Side-chain replacements in a nanobody designed against a DNA methyltransferase-related protein

The target is a methylated-DNA-[protein]-cysteine S-methyltransferase DNA binding domain-containing protein from the Terrabacteria group.

Target sequence: MDSFFQRVFALVRQIPEGRVATYGQVARMIGEPRKARYVGFAVHQSPGVAGGVPCHRVVFKDGSLAPGFAFGGPEAQRTLLENEGVTFLPDGRVDMKACCWEA

Starting nanobody, numbered sequentially rather than by an antibody scheme: EVQLLESGGGLVQPGGSLRLSCAASGRTSIFNYMAWFRQAPGKERELVSEIDRDGSTKYADSVKGRFTISRDNSKNTLYLQMNSLKPEDTAVYYCNAEPVDVDEYRPYWGQGTLVTVSS

A model of the two together, with the target as the first chain:
Amino acid sequence: MDSFFQRVFALVRQIPEGRVATYGQVARMIGEPRKARYVGFAVHQSPGVAGGVPCHRVVFKDGSLAPGFAFGGPEAQRTLLENEGVTFLPDGRVDMKACCWEA
Amino acid sequence: EVQLLESGGGLVQPGGSLRLSCAASGRTSIFNYMAWFRQAPGKERELVSEIDRDGSTKYADSVKGRFTISRDNSKNTLYLQMNSLKPEDTAVYYCNAEPVDVDEYRPYWGQGTLVTVSS
Repeated sequence: MDSFFQRVFALVRQIPEGRVATYGQVARMIGEPRKARYVGFAVHQSPGVAGGVPCHRVVFKDGSLAPGFAFGGPEAQRTLLENEGVTFLPDGRVDMKACCWEA
Repeated sequence: EVQLLESGGGLVQPGGSLRLSCAASGRTSIFNYMAWFRQAPGKERELVSEIDRDGSTKYADSVKGRFTISRDNSKNTLYLQMNSLKPEDTAVYYCNAEPVDVDEYRPYWGQGTLVTVSS
């Protein structure tokens, strides 16, 4: 396991239920503000690699969700987030004003 | 809005060659990274090759020496020259592009083009 990936997973575990973070936010919080792309690679790993880390709580900056080859698709990611209390705008994006993690 | 359209896929014999193209349209954004991914039936999508804005390239070990990625920044077009093709290269090949903004992750994806390598 890449030590960068381990740092991403450690941070993502801290995202509270009912909240989300952006890929860039995670990168900044682990001290790697120019590596948001690699945060994306880490959180889109298969479930066996991530070991139960709530990677579904990581979303794009505008609140849109990952494409169909991540997390089982945007419908599945939305279901996981809604079950945790995350709210969505009418257009299907996460309500980032209400739900973005303020750590 | 950005749209990516792949072309150049098809059926080819082992040892043959194909050239894939991906044209970006919509906003005239300069992409920091462009890449090819592939997904074989029943397998997870994997990175094949990527190229940054400055022309620096990376390749999956399974394709090194056989595939060449290139880009034409003036046309926002990505290419993949595939030589010495093998049956295990059979997959849907997807174009991927990411904007210049290194402070966030926002990939765009094409619909894919099928490459079949069959004897």

Every structure and effect described here is a computed prediction, with nothing measured in the laboratory.

The first trial makes two replacements in the binder's CDR3 loop, p.Val102Glu/p.Tyr105Met, and computed binding goes down sharply. In the starting design, Val102 rests against target Arg34, while Tyr105 lies among target Tyr23, Ala36, Arg37, Gly40 and Phe60. The variant cannot be placed reliably on the target, so its contacts are unknown. A flexible methionine may fill that site less well than a broad aromatic ring, but either replacement could be responsible. The starting design remains the incumbent, the best so far and the basis for the next trial.

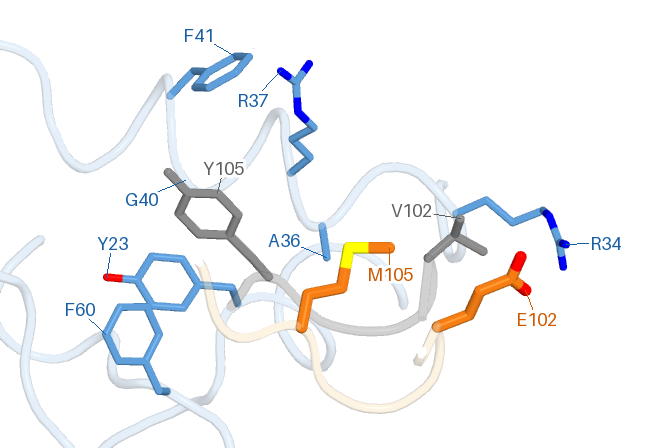
The p.Val102Glu/p.Tyr105Met variant laid onto the earlier pose, with old side chains gray, new ones orange and target residues, including Tyr23, Arg34, Arg37 and Phe60, blue. Dashes in these pictures mark polar contacts in a single prediction; the text counts only contacts that most of the models share.

Trial 2, p.Pro107Ala in CDR3, is predicted to impair binding. The incumbent's proline touches target Phe60, and no dependable pose emerges with alanine. Proline both offers a nonpolar ring to an aromatic neighbor and restricts the backbone, so the replacement may cost contact surface, loop shape or both. Pro107 stays.

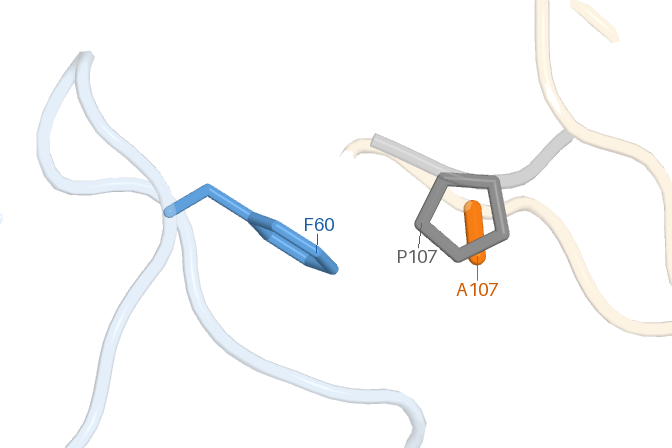
Binder replacement p.Pro107Ala beside target Phe60.

In trial 3, the CDR3 pair p.Tyr105Ser/p.Arg106Met is expected to reduce affinity greatly. Both original residues meet target Phe60, and Tyr105 also covers the target helix around Arg37 and Gy40. The variant's position is uncertain. Serine keeps a hydroxyl but lacks the ring that spans this surface, a plausible loss, although this trial cannot separate it from the change at 106. Neither is kept.

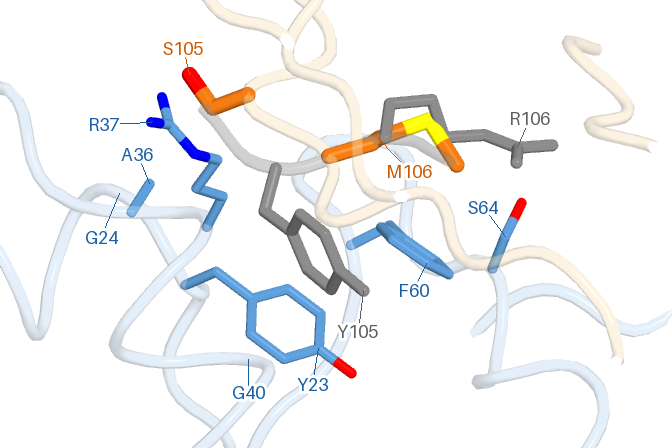
The p.Tyr105Ser/p.Arg106Met pair with target residues including Tyr23, Arg37, Phe60 and Ser64.

Trial 4 makes p.Arg106Gly alone, which is computed to be strongly unfavorable. Binder Arg106 lies against target Phe60, whereas the glycine variant has no well-defined placement. Arginine can meet an aromatic ring with its methylene chain or its flat guanidinium group. Glycine offers neither and may also loosen CDR3. The incumbent stands.

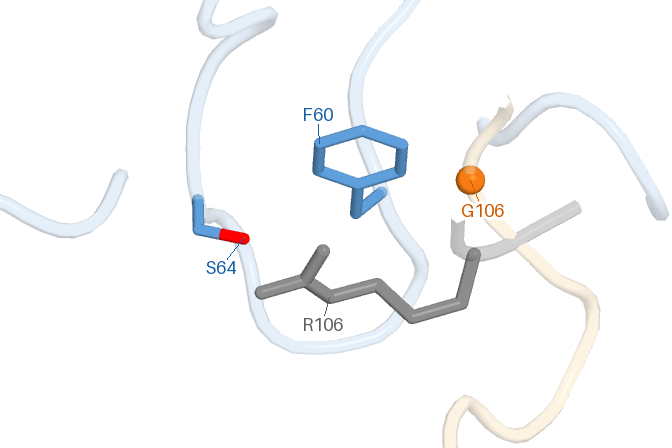
Binder replacement p.Arg106Gly near target Phe60 and Ser64.

With p.Asp103Ser, the CDR3 replacement of trial 5, computed binding is essentially unchanged. Asp103 only grazes target Gly24, Arg28, Pro33, Arg34 and Ala36, and serine brushes the same residues apart from Arg34. Despite the nearby arginines, the aspartate's negative charge appears to contribute little. The incumbent keeps Asp103.

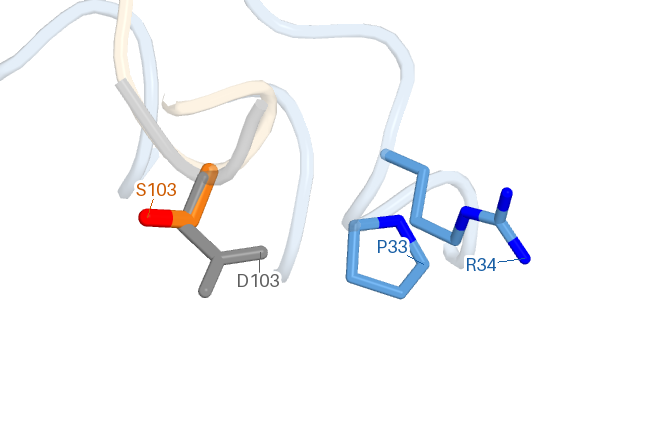
Binder replacement p.Asp103Ser with target Pro33 and Arg34.

Trial 6 combines replacements in CDR1 and CDR2, p.Tyr33Arg/p.Lys58Arg, and is predicted to impair binding severely. Binder Tyr33 leans on target Arg37, while binder Lys58 has no consistent partner. No trustworthy complex is obtained for the variant. Putting a positive charge beside Arg37 looks more disruptive than exchanging one basic residue for another at 58, but the pair alone cannot establish that. Both are dropped.

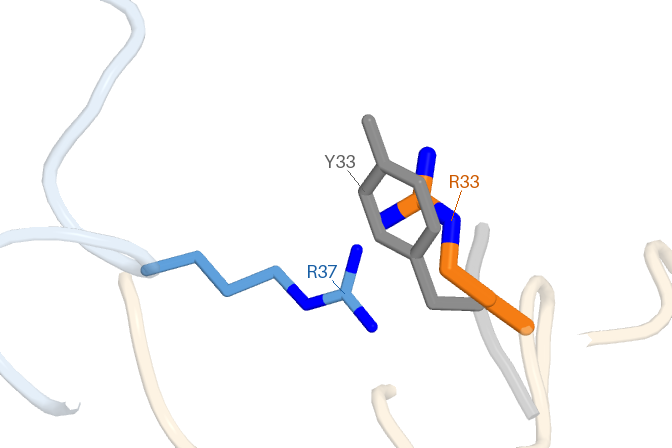
The p.Tyr33Arg replacement from this pair, beside target Arg37.

Computed binding goes down steeply in trial 7, with p.Glu104Leu in CDR3. The incumbent's glutamate forms hydrogen bonds to target Thr22 and the backbone of Gly24, makes a salt bridge with target Arg28 and rests against target Lys61. The leucine variant's contacts cannot be assigned. Leucine has comparable bulk but no charge or side-chain hydrogen-bond acceptor, so it probably suits this polar, basic site poorly. Glu104 is retained.

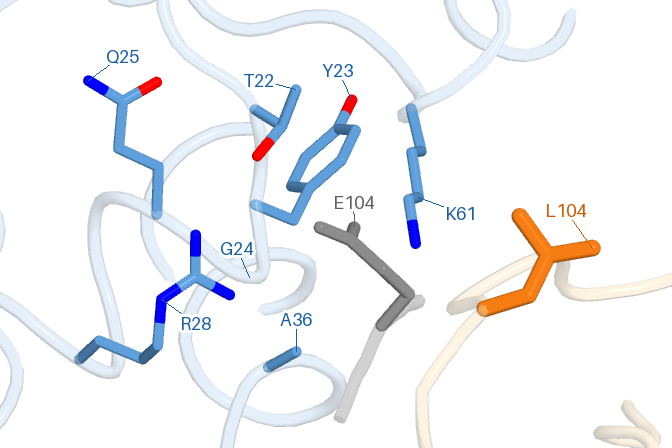
Binder replacement p.Glu104Leu among target residues including Thr22, Gly24, Arg28 and Lys61.

Trial 8, p.Lys58Tyr/p.Glu98Phe in CDR2 and CDR3, is expected to reduce affinity by a wide margin. Lys58 has no steady contact to lose, but Glu98 lies alongside target Arg37 and forms a salt bridge with it. How the variant would sit is unresolved. Phenylalanine removes the charge and adds a bulky ring, which could explain the result, though a contribution from position 58 cannot be excluded. The incumbent is unchanged.

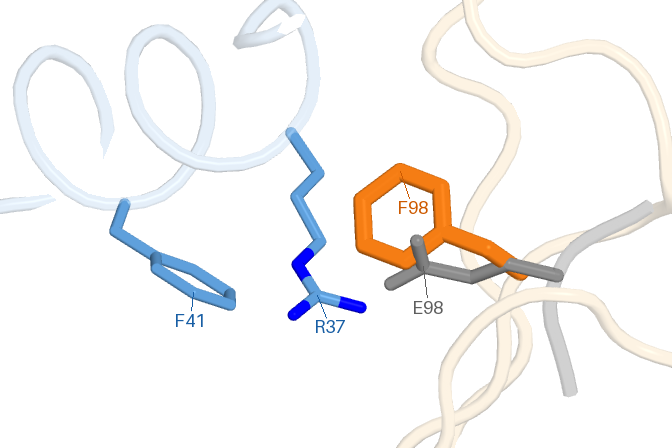
Binder replacement p.Glu98Phe with target Arg37 and Phe41.

In trial 9, p.Glu104Tyr is computed to be highly unfavorable. No credible pose takes the place of the glutamate's network with target Thr22, Gly24 and Arg28. Tyrosine can form hydrogen bonds, but its hydroxyl is neutral and sits at the end of a large, rigid ring. That ability alone seems insufficient here, and the replacement is discarded.

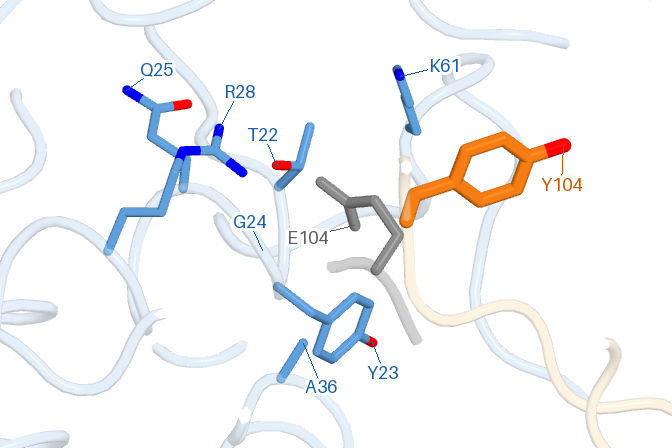
The p.Glu104Tyr variant laid onto the earlier pose, near target Thr22, Gly24, Arg28 and Lys61.

Trial 10 makes p.Glu104Ile, and computed binding again goes far down. The variant has no settled placement, and its branched hydrocarbon side chain cannot reproduce the glutamate's polar bonds. Leucine, tyrosine and isoleucine differ in shape but all lack a carboxylate, which suggests that the acidic group is what matters. The starting design is still the incumbent.

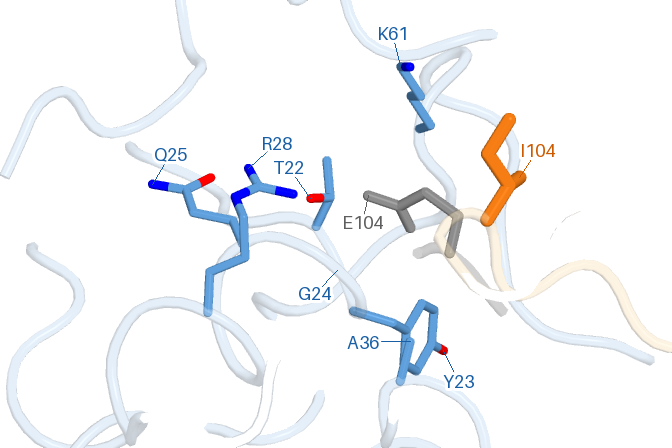
Binder replacement p.Glu104Ile at the site lined by target Thr22, Gly24, Arg28 and Lys61.

Trial 11 takes p.Tyr33Arg by itself, and it is predicted to impair binding severely. The tyrosine's contact with target Arg37 gives way to a complex too uncertain to interpret. An aromatic face is a good partner for arginine, whereas a second arginine may repel it. This replacement is thus sufficient for a loss like that of trial 6, without any change at 58. Tyr33 stays.

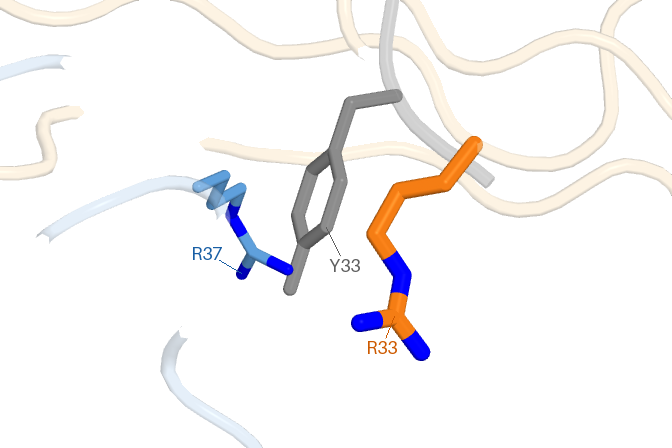
The single replacement p.Tyr33Arg beside target Arg37.

The CDR2 and CDR3 pair of trial 12, p.Glu50Asp/p.Arg106Val, is expected to reduce affinity greatly. Binder Glu50 forms a salt bridge with target Arg37, and binder Arg106 contacts target Phe60; neither new residue can be located with confidence. Aspartate keeps the charge but shortens the reach, while valine is much shorter than arginine and branches close to the backbone. Either could be costly, and neither is carried forward.

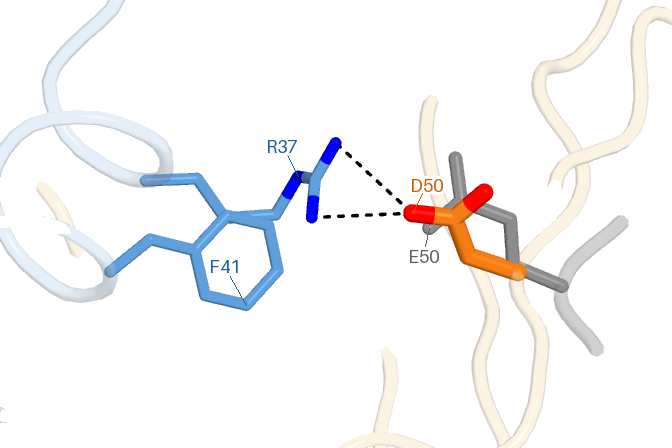
Binder replacement p.Glu50Asp with target Arg37 and Phe41.

In trial 13, p.Arg106Met alone is computed to be unfavorable. Whether methionine preserves the contact with target Phe60 is unknown, because the pose is unreliable. The penalty is smaller than for glycine, so a long side chain may supply part of what arginine offers, with the guanidinium group or its charge supplying the rest. Arg106 is retained.

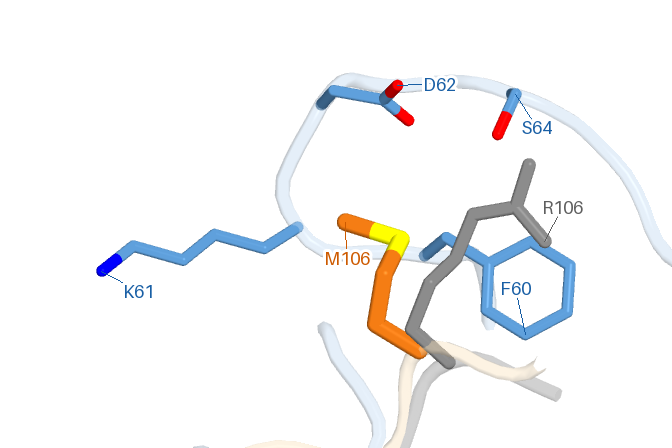
Binder replacement p.Arg106Met near target Phe60, Lys61, Asp62 and Ser64.

Trial 14, p.Asp103Tyr, is predicted to improve binding. Where aspartate only skimmed the surface, tyrosine packs against target Pro33 and Arg34 and forms a hydrogen bond with Arg34. An aromatic ring suits both the proline ring and the long arginine side chain. Since serine made no appreciable difference, the gain probably comes from reaching this target loop rather than from removing the charge. The Tyr103 design becomes the incumbent.

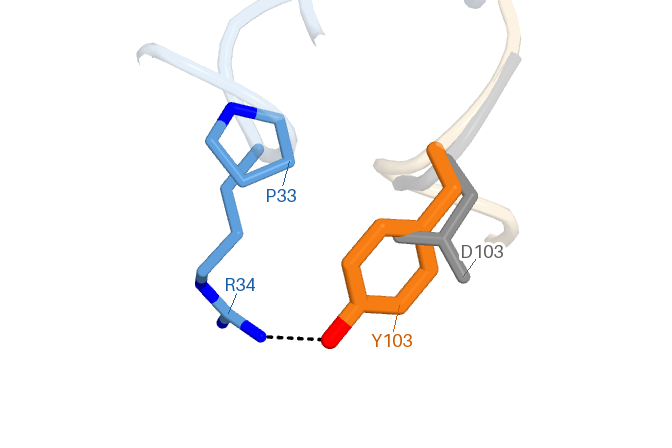
Binder replacement p.Asp103Tyr with target Pro33 and Arg34.

Trial 15 makes p.Tyr103Gly, and computed binding goes down. Glycine keeps none of the tyrosine's contacts with target Pro33 and Arg34, and the nanobody shifts. Binder Val102 leaves Arg34, and binder Glu104 loses its hydrogen bonds to target Thr22 and Gly24. In the binder's framework, Phe37 now meets target Phe41, and Glu44 touches target Ser46 and hydrogen-bonds to its backbone. These additions apparently fail to offset the losses in CDR3, so Tyr103 stays.

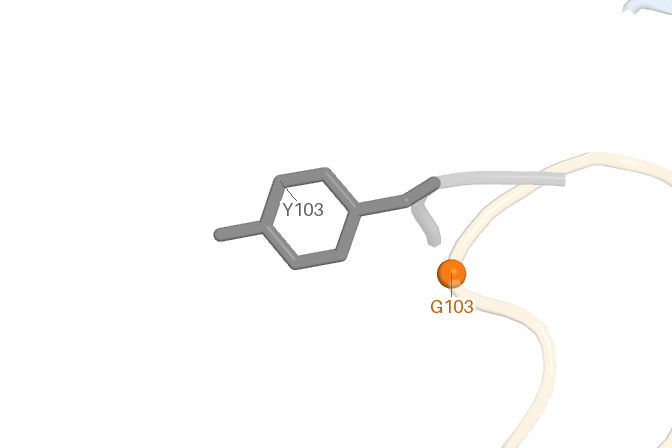
Binder replacement p.Tyr103Gly, with the old binder laid onto the new pose.

In trial 16, p.Tyr105Ser alone is expected to reduce affinity drastically. The incumbent's Tyr105 is seated among target Tyr23, Ala36, Arg37 and Gly40, while the serine variant finds no convincing arrangement. A glycine in a helix leaves room for a flat ring to approach closely, and serine is probably too small to fill that space. This isolates the importance of Tyr105, which trials 1 and 3 could only suggest, and the tyrosine is kept.

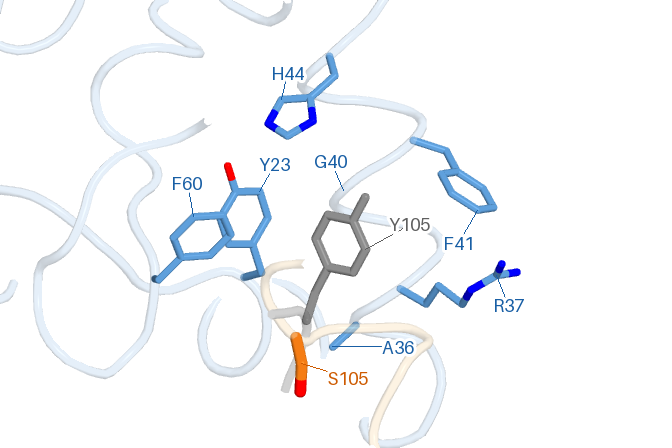
The p.Tyr105Ser variant laid onto the earlier pose, with target residues including Tyr23, Ala36, Arg37 and Gly40.

Trial 17 shortens two acidic CDR3 side chains, p.Glu98Asp/p.Glu104Asp, and is expected to enhance affinity. Asp98 gives up the salt bridge with target Arg37 and only brushes that residue. Asp104 remains against target Lys61 but lacks the hydrogen bonds to target Thr22 and Gly24. These local losses do not explain the gain. Elsewhere, binder Phe37 comes against target Phe41, and binder Glu44 touches target Val49 and hydrogen-bonds to the backbone of target Ser46. The shorter acids may let the framework settle onto the target while Tyr103 holds its place, something the glycine variant of trial 15 could not offer. Neither replacement can be credited alone, and both enter the incumbent.

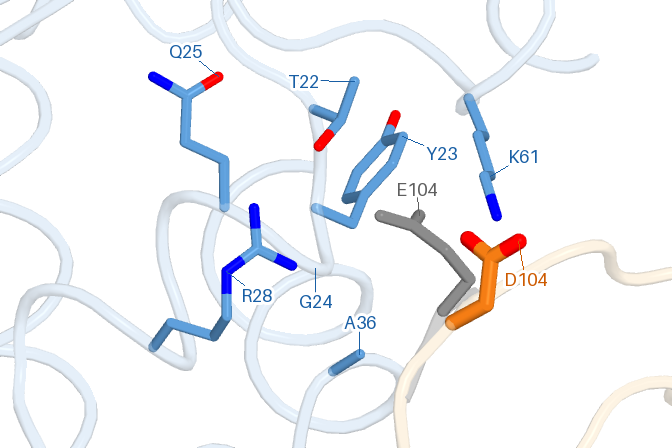
Binder replacement p.Glu104Asp among target residues including Thr22, Gly24, Arg28 and Lys61.

The best design overall carries p.Glu98Asp/p.Asp103Tyr/p.Glu104Asp. It is predicted to bind far better than the starting nanobody, with moderate confidence in the modelled interface.

Final sequence: EVQLLESGGGLVQPGGSLRLSCAASGRTSIFNYMAWFRQAPGKERELVSEIDRDGSTKYADSVKGRFTISRDNSKNTLYLQMNSLKPEDTAVYYCNADPVDVYDYRPYWGQGTLVTVSS

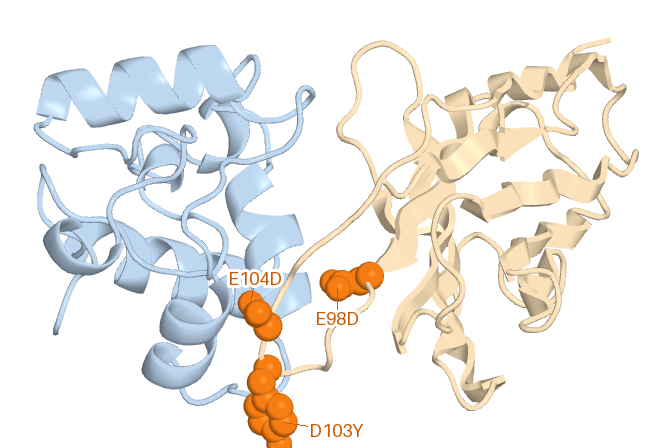
The whole final complex, with the target pale blue, the binder pale orange and the side chains that differ from the start as orange spheres.

For this target, the predictions favor a CDR3 that lays large side chains across the surface. Binder Tyr105 is central, contacting target Tyr23, Ala36, Arg37, Gly40, Phe41 and Phe60 in the final model. Tyrosine at 103 reaches target Pro33 and Arg34 where small residues fall short, and neighboring Val102 touches Arg34 and shares a backbone hydrogen bond with target Ala36. Against target Phe60, arginine at binder position 106 is preferred to methionine and especially glycine, and proline at 107 to alanine.

The predictions also favor an acid at binder position 104, beside target Lys61, and tyrosine at 33, against target Arg37. Aspartates at 98 and 104 are supported only as a pair. Binder Glu50 ends up hydrogen-bonded to target Tyr38, and the backbone of binder Val100 to target Arg37. The framework extends the interface, with Phe37 on target Phe41, Glu44 on target Ser46 and Val49, Arg45 on target Phe69, and Trp109 on target Pro67 and Phe69, although no trial varies these positions. The changes to avoid, as computed, are arginine at 33, a hydrophobic or aromatic residue at 104, and any trimming of the side chains at 103, 105, 106 or 107.